Student: The target is a BON domain-containing protein from Rubripirellula, with this sequence: MSETNEPSFPADQQAPAEAAPSQAAAAPVTPTSAADNSSSEQLCEKITAALRRNDLPDVQCQIEEKGPRLVGHVKTDAERAIAFAIARTTAGTTTLTNGIDVRKQDG

The starting minibinder is: SSDDDVKELKKILRVFPRITDTFEEKIENASKEEAKELRKNMDETVFILIKYMFKLIKKIKKSQ

All structures and binding effects here are computed and still await experimental testing.

What happens with alanine in place of the binder's Lys62, a helix 2 residue with no lasting target contact?

Tutor: Predicted binding is essentially unchanged. Alanine also stays clear of the target, which probably explains why. The starting sequence remains the working design.

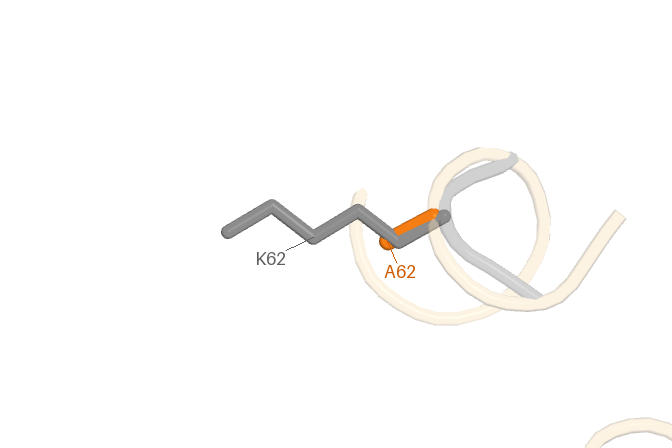
Alanine (orange) in place of Lys62 (gray), with the old binder overlaid on the new pose and no target residue (blue in other close-ups) near enough to draw. These views use one predicted model apiece and draw its polar contacts as dashes; the text goes by what most predictions agree on, which may be fewer bonds.

Student: What about isoleucine in place of Thr22 and phenylalanine in place of Tyr52? Thr22, in helix 1, touches the target's Thr89, and Tyr52, in helix 2, lies against its Asp77, Ala78 and Ala81.

Tutor: Predicted binding is improved, and both edits enter the working design. The new side chains keep the same partners. Each edit removes a hydroxyl, which may make burial easier, but neither can be credited alone.

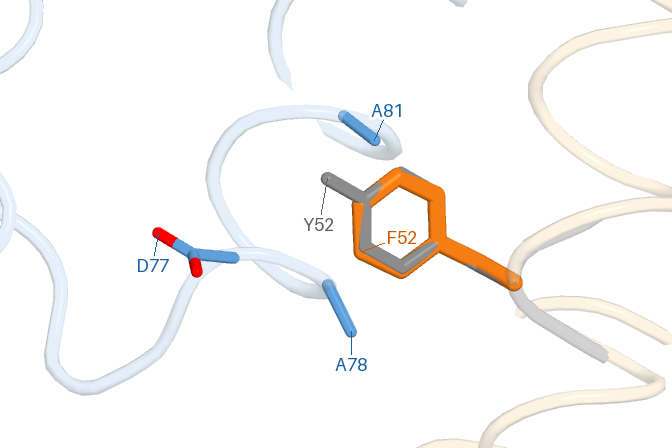
Phenylalanine in place of Tyr52, beside the target's Asp77, Ala78 and Ala81.

Student: And leucine in place of Phe23, with aspartate in place of Glu37? The old residues rest on the target's Thr89 and Thr93, respectively.

Tutor: That variant is less likely to bind, by the model, and is set aside. Both replacements only graze those threonines, suggesting that the shorter side chains lack the reach.

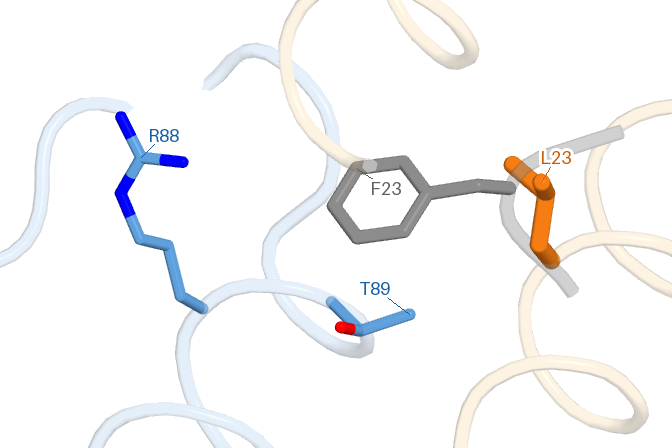
Leucine in place of Phe23, near the target's Arg88 and Thr89.

Student: Suppose we have tryptophan in place of Phe23, tyrosine in place of Glu37, aspartate in place of Glu44 and glutamate in place of Leu49. The first two positions meet those same threonines, Glu44 forms a salt bridge with the target's Arg88, and Leu49 covers its Ile82 and Ala85.

Tutor: The predicted loss is large, so the working design stands. The model cannot place this binder reliably, leaving no contacts to interpret. Putting charge on a nonpolar patch and shortening a salt-bridge partner are both plausible causes.

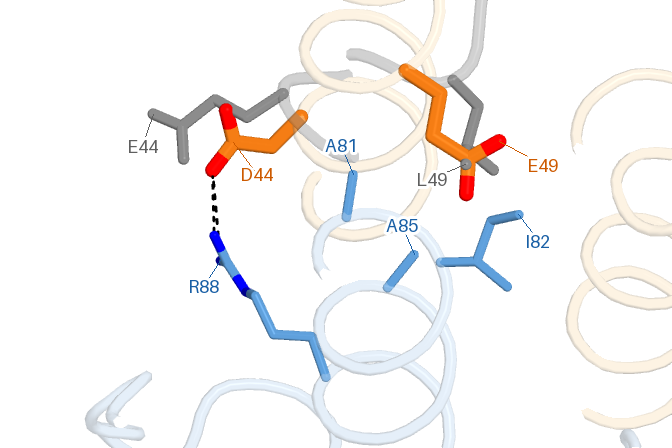
Glutamate in place of Leu49 and aspartate in place of Glu44, with the target's Ala81, Ile82, Ala85 and Arg88.

Student: How does glutamate in place of Phe52 fare? That ring lies against the target's Asp77, Ala78 and Ala81.

Tutor: It is superior by the score and joins the working design. Glu52 retains those neighbors and hydrogen-bonds to the backbone of Ala78, which may outweigh sitting near the negative Asp77. The binder's Arg18, Ile19 and Ile22 also pick up the target's Phe9, so the cause need not be purely local.

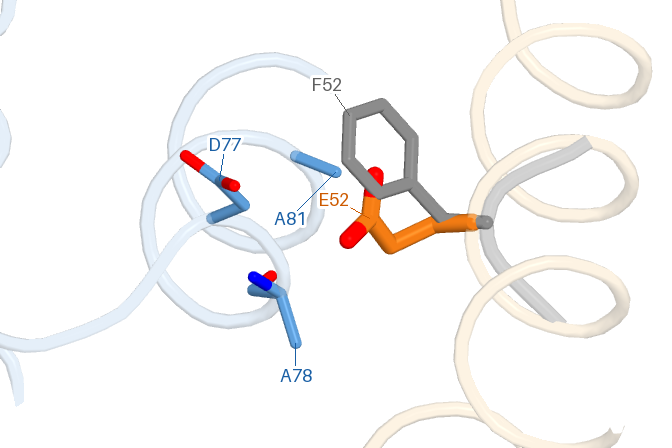
Glutamate in place of Phe52 by the target's Asp77, Ala78 and Ala81, with the old binder overlaid on the new pose.

Student: What of phenylalanine in place of Ile22, which now touches the target's Phe9 and Thr89?

Tutor: Predicted binding is reduced, so isoleucine stays. The ring keeps Thr89, and the binder's Lys26 gains a hydrogen bond to the target's Thr90 backbone, but binder positions 18, 19 and 22 lose Phe9. An aromatic side chain may be too bulky here.

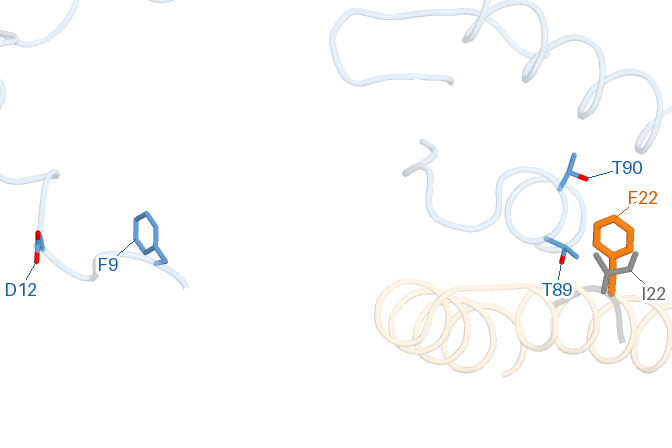
Phenylalanine in place of Ile22, with the target's Phe9, Asp12, Thr89 and Thr90.

Student: And tyrosine in place of that same Ile22, together with phenylalanine in place of Val15, which touches the target's Phe9, Ile82 and Ile86?

Tutor: This variant is far inferior by the score and is dropped. Phe15 meets the target's Asn54, Ile82 and Ile86, Tyr22 meets its Thr89 and Thr90, and the Phe9 contacts disappear. Larger rings may disturb how helix 1 sits, though their separate effects are unknown.

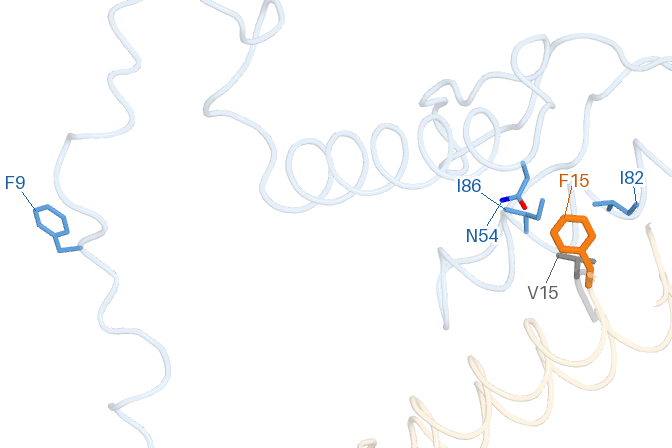
Phenylalanine in place of Val15, among the target's Phe9, Asn54, Ile82 and Ile86.

Student: Consider glycine in place of Lys26, arginine in place of Leu38, valine in place of Leu49 and asparagine in place of Lys55. On the target, Lys26 grazes Asp12, Thr89 and Thr90, Leu38 covers Gly92 and Thr93, Leu49 now meets Ala81 and Ala85, and Lys55 brushes Asp77.

Tutor: Together they are predicted to be neutral, and none is kept. Gly26 and Asn55 make no stable contact, Arg38 retains Gly92, and Val49 just reaches Ala85. Helix 1 trades the target's Phe9 for its Asn54 and Thr90. That may compensate, and it suggests Phe9 is dispensable.

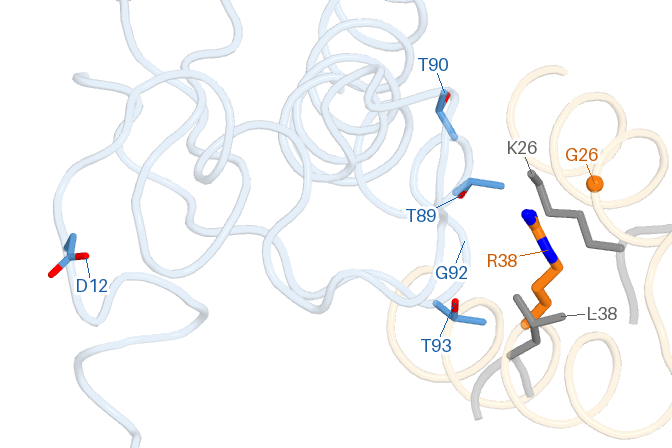
Arginine in place of Leu38 and glycine in place of Lys26, with the target's Asp12, Thr89, Thr90, Gly92 and Thr93.

Student: What does tyrosine in place of the lightly engaged Lys26 do by itself?

Tutor: It makes the binder much less likely to bind, by the model, so lysine remains. Tyr26 lies against the target's Thr90 and Gly92 and hydrogen-bonds to the Thr90 backbone. Contacts with the target's Phe9 vanish, but they also do in the previous variant, so the contacts don't explain this result.

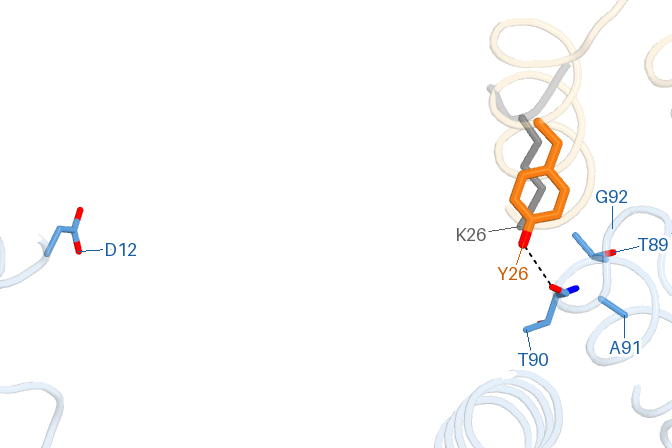
Tyrosine in place of Lys26, near the target's Asp12, Thr89, Thr90, Ala91 and Gly92.

Student: How about aspartate in place of Glu8? This helix 1 glutamate hydrogen-bonds to the target's Thr76, touches its Ala78 and sits near its negative Glu79.

Tutor: Predicted binding is about the same, and the edit is not adopted. Asp8 preserves both the hydrogen bond and the like-charge pairing, so the balance probably shifts little.

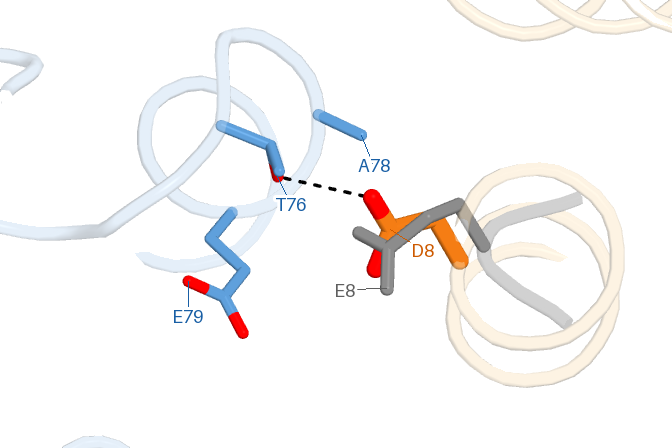
Aspartate in place of Glu8, beside the target's Thr76, Ala78 and Glu79.

Student: Now take glutamine in place of Glu8, arginine in place of Lys11, glutamine in place of Arg18 and tyrosine in place of Phe23. On the target, Lys11 forms a salt bridge with Glu79, Arg18 contacts Ser8 and Phe9, and Phe23 rests on Thr89.

Tutor: This is a predicted gain, and all four pass into the working design. Gln8 lies against the target's Ala78 and Glu79 without a repelling charge. Arg11 keeps the salt bridge, touches the target's Leu56 and Ile82, and hydrogen-bonds to its backbone at Asn54 and Asp55. Gln18 only brushes Asn54, while Tyr23 keeps Thr89 and bonds to the target's Arg88 backbone. Less repulsion and added hydrogen bonding may both help, but no edit is isolated.

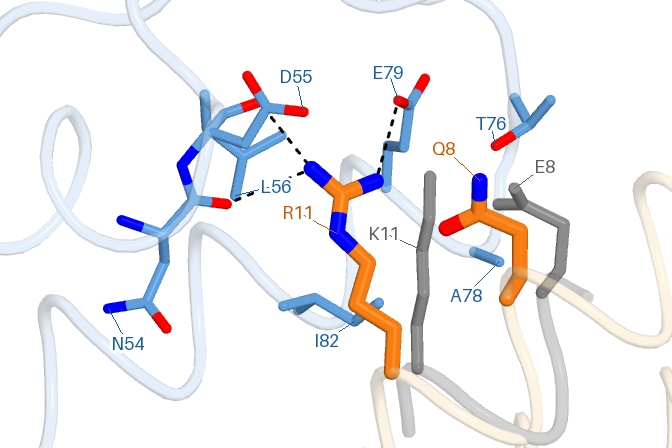
Arginine in place of Lys11 and glutamine in place of Glu8, with the target's Asn54, Asp55, Leu56, Ala78, Glu79 and Ile82.

Student: What follows from tyrosine in place of Leu49, which sits on the target's Ile82 and Ala85?

Tutor: Predicted binding is sharply reduced, and leucine is retained. Tyrosine reaches the same partners, but the binder's Ile48 and Leu56 lose the target's Ala81 and Ala78, and Lys26 loses the target's Gly92. The larger, more polar side chain may prop helix 2 away from the surface.

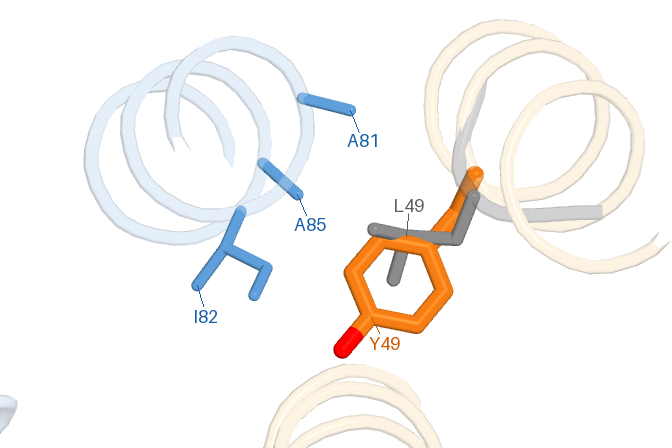
Tyrosine in place of Leu49 by the target's Ala81, Ile82 and Ala85, with the old binder overlaid on the new pose.

Student: What about arginine in place of Gln8, histidine in place of Arg11, phenylalanine in place of Tyr23 and aspartate in place of Glu34? Gln8 and Arg11 both engage the target's Glu79, Tyr23 bonds to its Arg88, and Glu34 grazes its Thr93.

Tutor: The set is predicted to be deleterious and is left behind. Arg8 takes over the Glu79 salt bridge, but His11 keeps only the target's Asn54 and Ile82. Phe23 loses its hydrogen bond, and Asp34 stays marginal. Relocating the salt bridge apparently cannot make up for the lost backbone bonds.

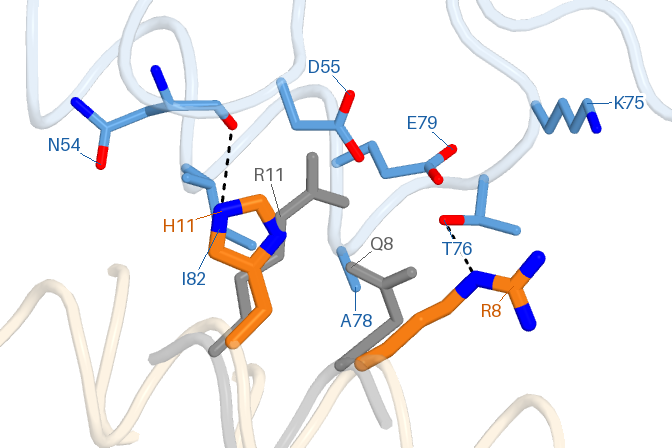
Histidine in place of Arg11 and arginine in place of Gln8, with the target's Asn54, Asp55, Thr76, Ala78, Glu79 and Ile82.

Student: And leucine in place of Asp4, which just reaches the target's Thr76 from the start of helix 1?

Tutor: It is predicted to be neutral, so Asp4 stays. Leucine settles against Thr76, while the binder's Arg11 loses the target's Leu56. Extra packing at this edge seems to add little.

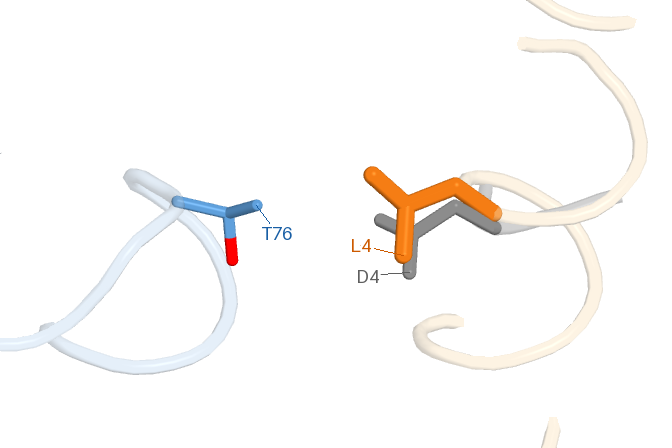
Leucine in place of Asp4, next to the target's Thr76.

Student: Suppose we have tyrosine in place of Gln8, glutamate in place of Arg11, isoleucine in place of Asn41 and phenylalanine in place of Leu49. On the target, the first two positions meet Glu79, Asn41 hydrogen-bonds with Arg88 and Gly92, and Leu49 covers Ile82 and Ala85.

Tutor: A large predicted loss results, and nothing carries forward. No trustworthy bound arrangement emerges, so explanations are tentative. Glu11 could repel Glu79, isoleucine has no side-chain hydrogen bonding to offer, and a ring at 49 may again be too large.

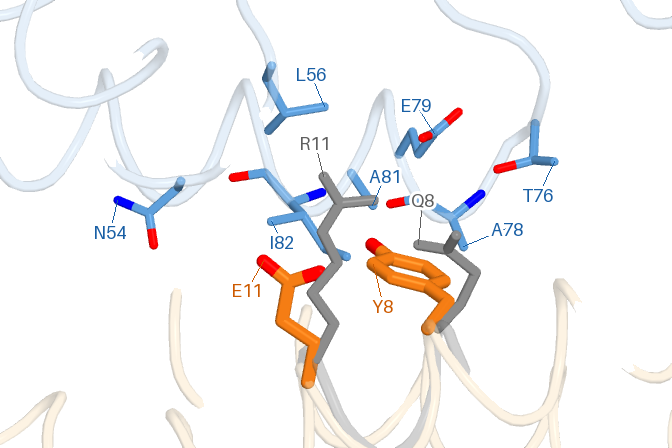
Glutamate in place of Arg11 and tyrosine in place of Gln8, overlaid on the earlier design's pose near the target's Asn54, Leu56, Ala78, Glu79 and Ile82.

Student: How do proline in place of Ile12 and arginine in place of Glu37 fare? The old residues touch the target's Ile82 and Thr93, respectively.

Tutor: The variant is inferior by the score and is not kept. Pro12 still meets Ile82, but Arg37 scarcely reaches Thr93, and binder positions 8, 52 and 56 lose interactions with the target's Ala78. Proline lacks the backbone hydrogen a helix relies on, so it may distort helix 1, though arginine could contribute too.

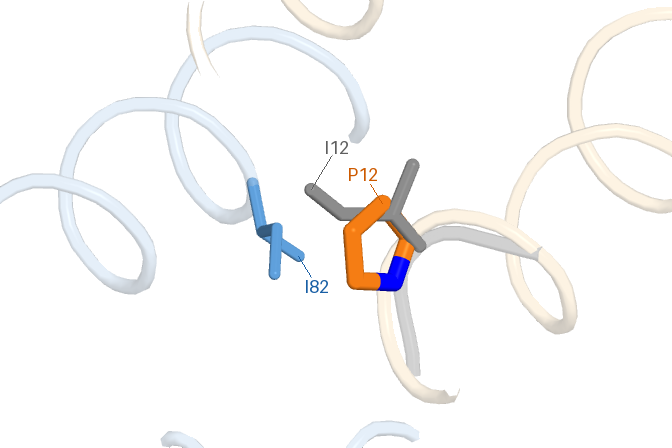
Proline in place of Ile12, beside the target's Ile82.

Student: What about tyrosine in place of Glu34, the helix 2 residue grazing the target's Thr93?

Tutor: Predicted binding is effectively unchanged, and the working design keeps glutamate. Tyrosine makes fuller contact with Thr93, while the binder's Asn41 exchanges a hydrogen bond to the target's Gly92 for one to its Arg88. These shifts may roughly cancel.

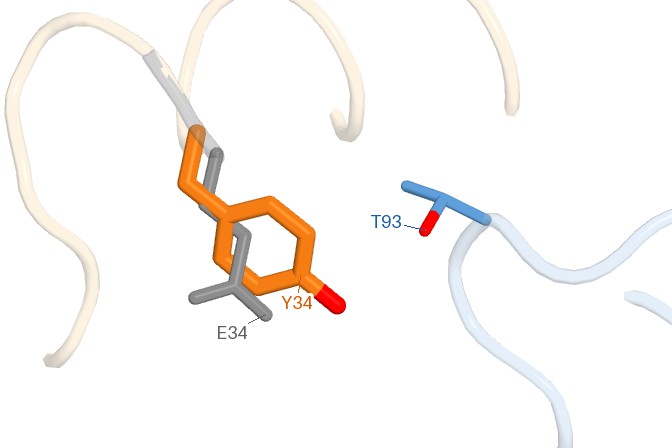
Tyrosine in place of Glu34 by the target's Thr93, with the old binder overlaid on the new pose.

Student: And arginine in place of Ile19, with lysine in place of Asn41? Ile19 rests on the target's Ala85 and Thr89, and Asn41 bonds with its Arg88 and Gly92.

Tutor: The pair is predicted to be deleterious and is discarded. Neither new residue holds a contact, and the binder's Lys26 and Leu49 lose interactions with the target's Thr90 and Ile82. Long, positive side chains probably suit neither the small packing patch nor the surroundings of Arg88.

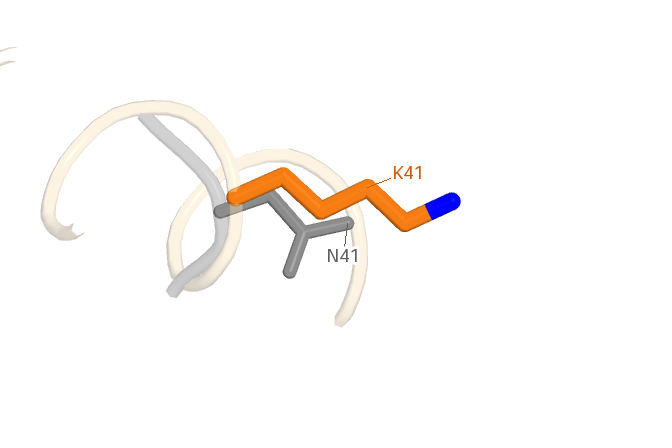
Lysine in place of Asn41, with the old binder overlaid on the new pose and no target residue near enough to draw.

Student: Which design comes out best overall?

Tutor: The working design, carrying Gln8, Arg11, Gln18, Ile22, Tyr23 and Glu52. By the model, it is far more likely to bind than the start, and its interface is confidently predicted. Its sequence is: SSDDDVKQLKRILRVFPQITDIYEEKIENASKEEAKELRKNMDETVFILIKEMFKLIKKIKKSQ

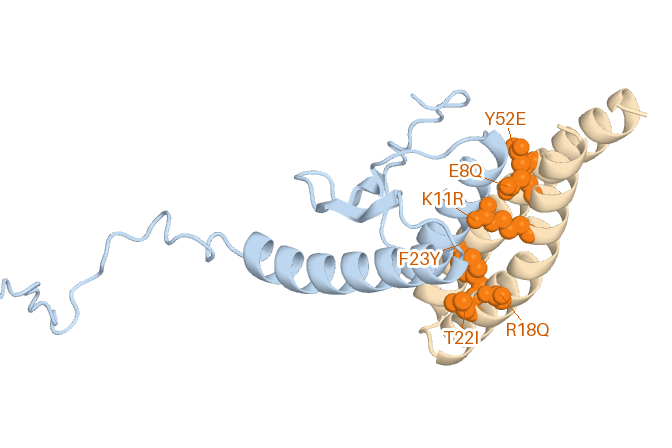
The final complex, with the target pale blue, the binder pale orange and side chains that differ from the start as orange spheres.

Student: So what does this target want from a binder?

Tutor: The predictions favor medium-sized nonpolar side chains along the target helix from Ala78 to Thr89, supplied by the binder's Ile12, Ile19, Ile22, Ile48, Leu49 and Leu56.

Around that strip they favor complementary charges, with Arg11 facing the target's Glu79, an uncharged Gln8 alongside, and Glu44 facing the target's Arg88. They also favor side chains that hydrogen-bond to the target's backbone, as Arg11, Tyr23, Asn41 and Glu52 do. Of the adopted edits, only Glu52 shows its predicted benefit alone.

The predictions argue against phenylalanine at binder position 22 and tyrosine at 26 or 49. Less certainly, because the edits come in groups, they disfavor proline at 12, shorter side chains at 23 and 37, histidine or glutamate at 11, and added charge at 19, 41 or 49.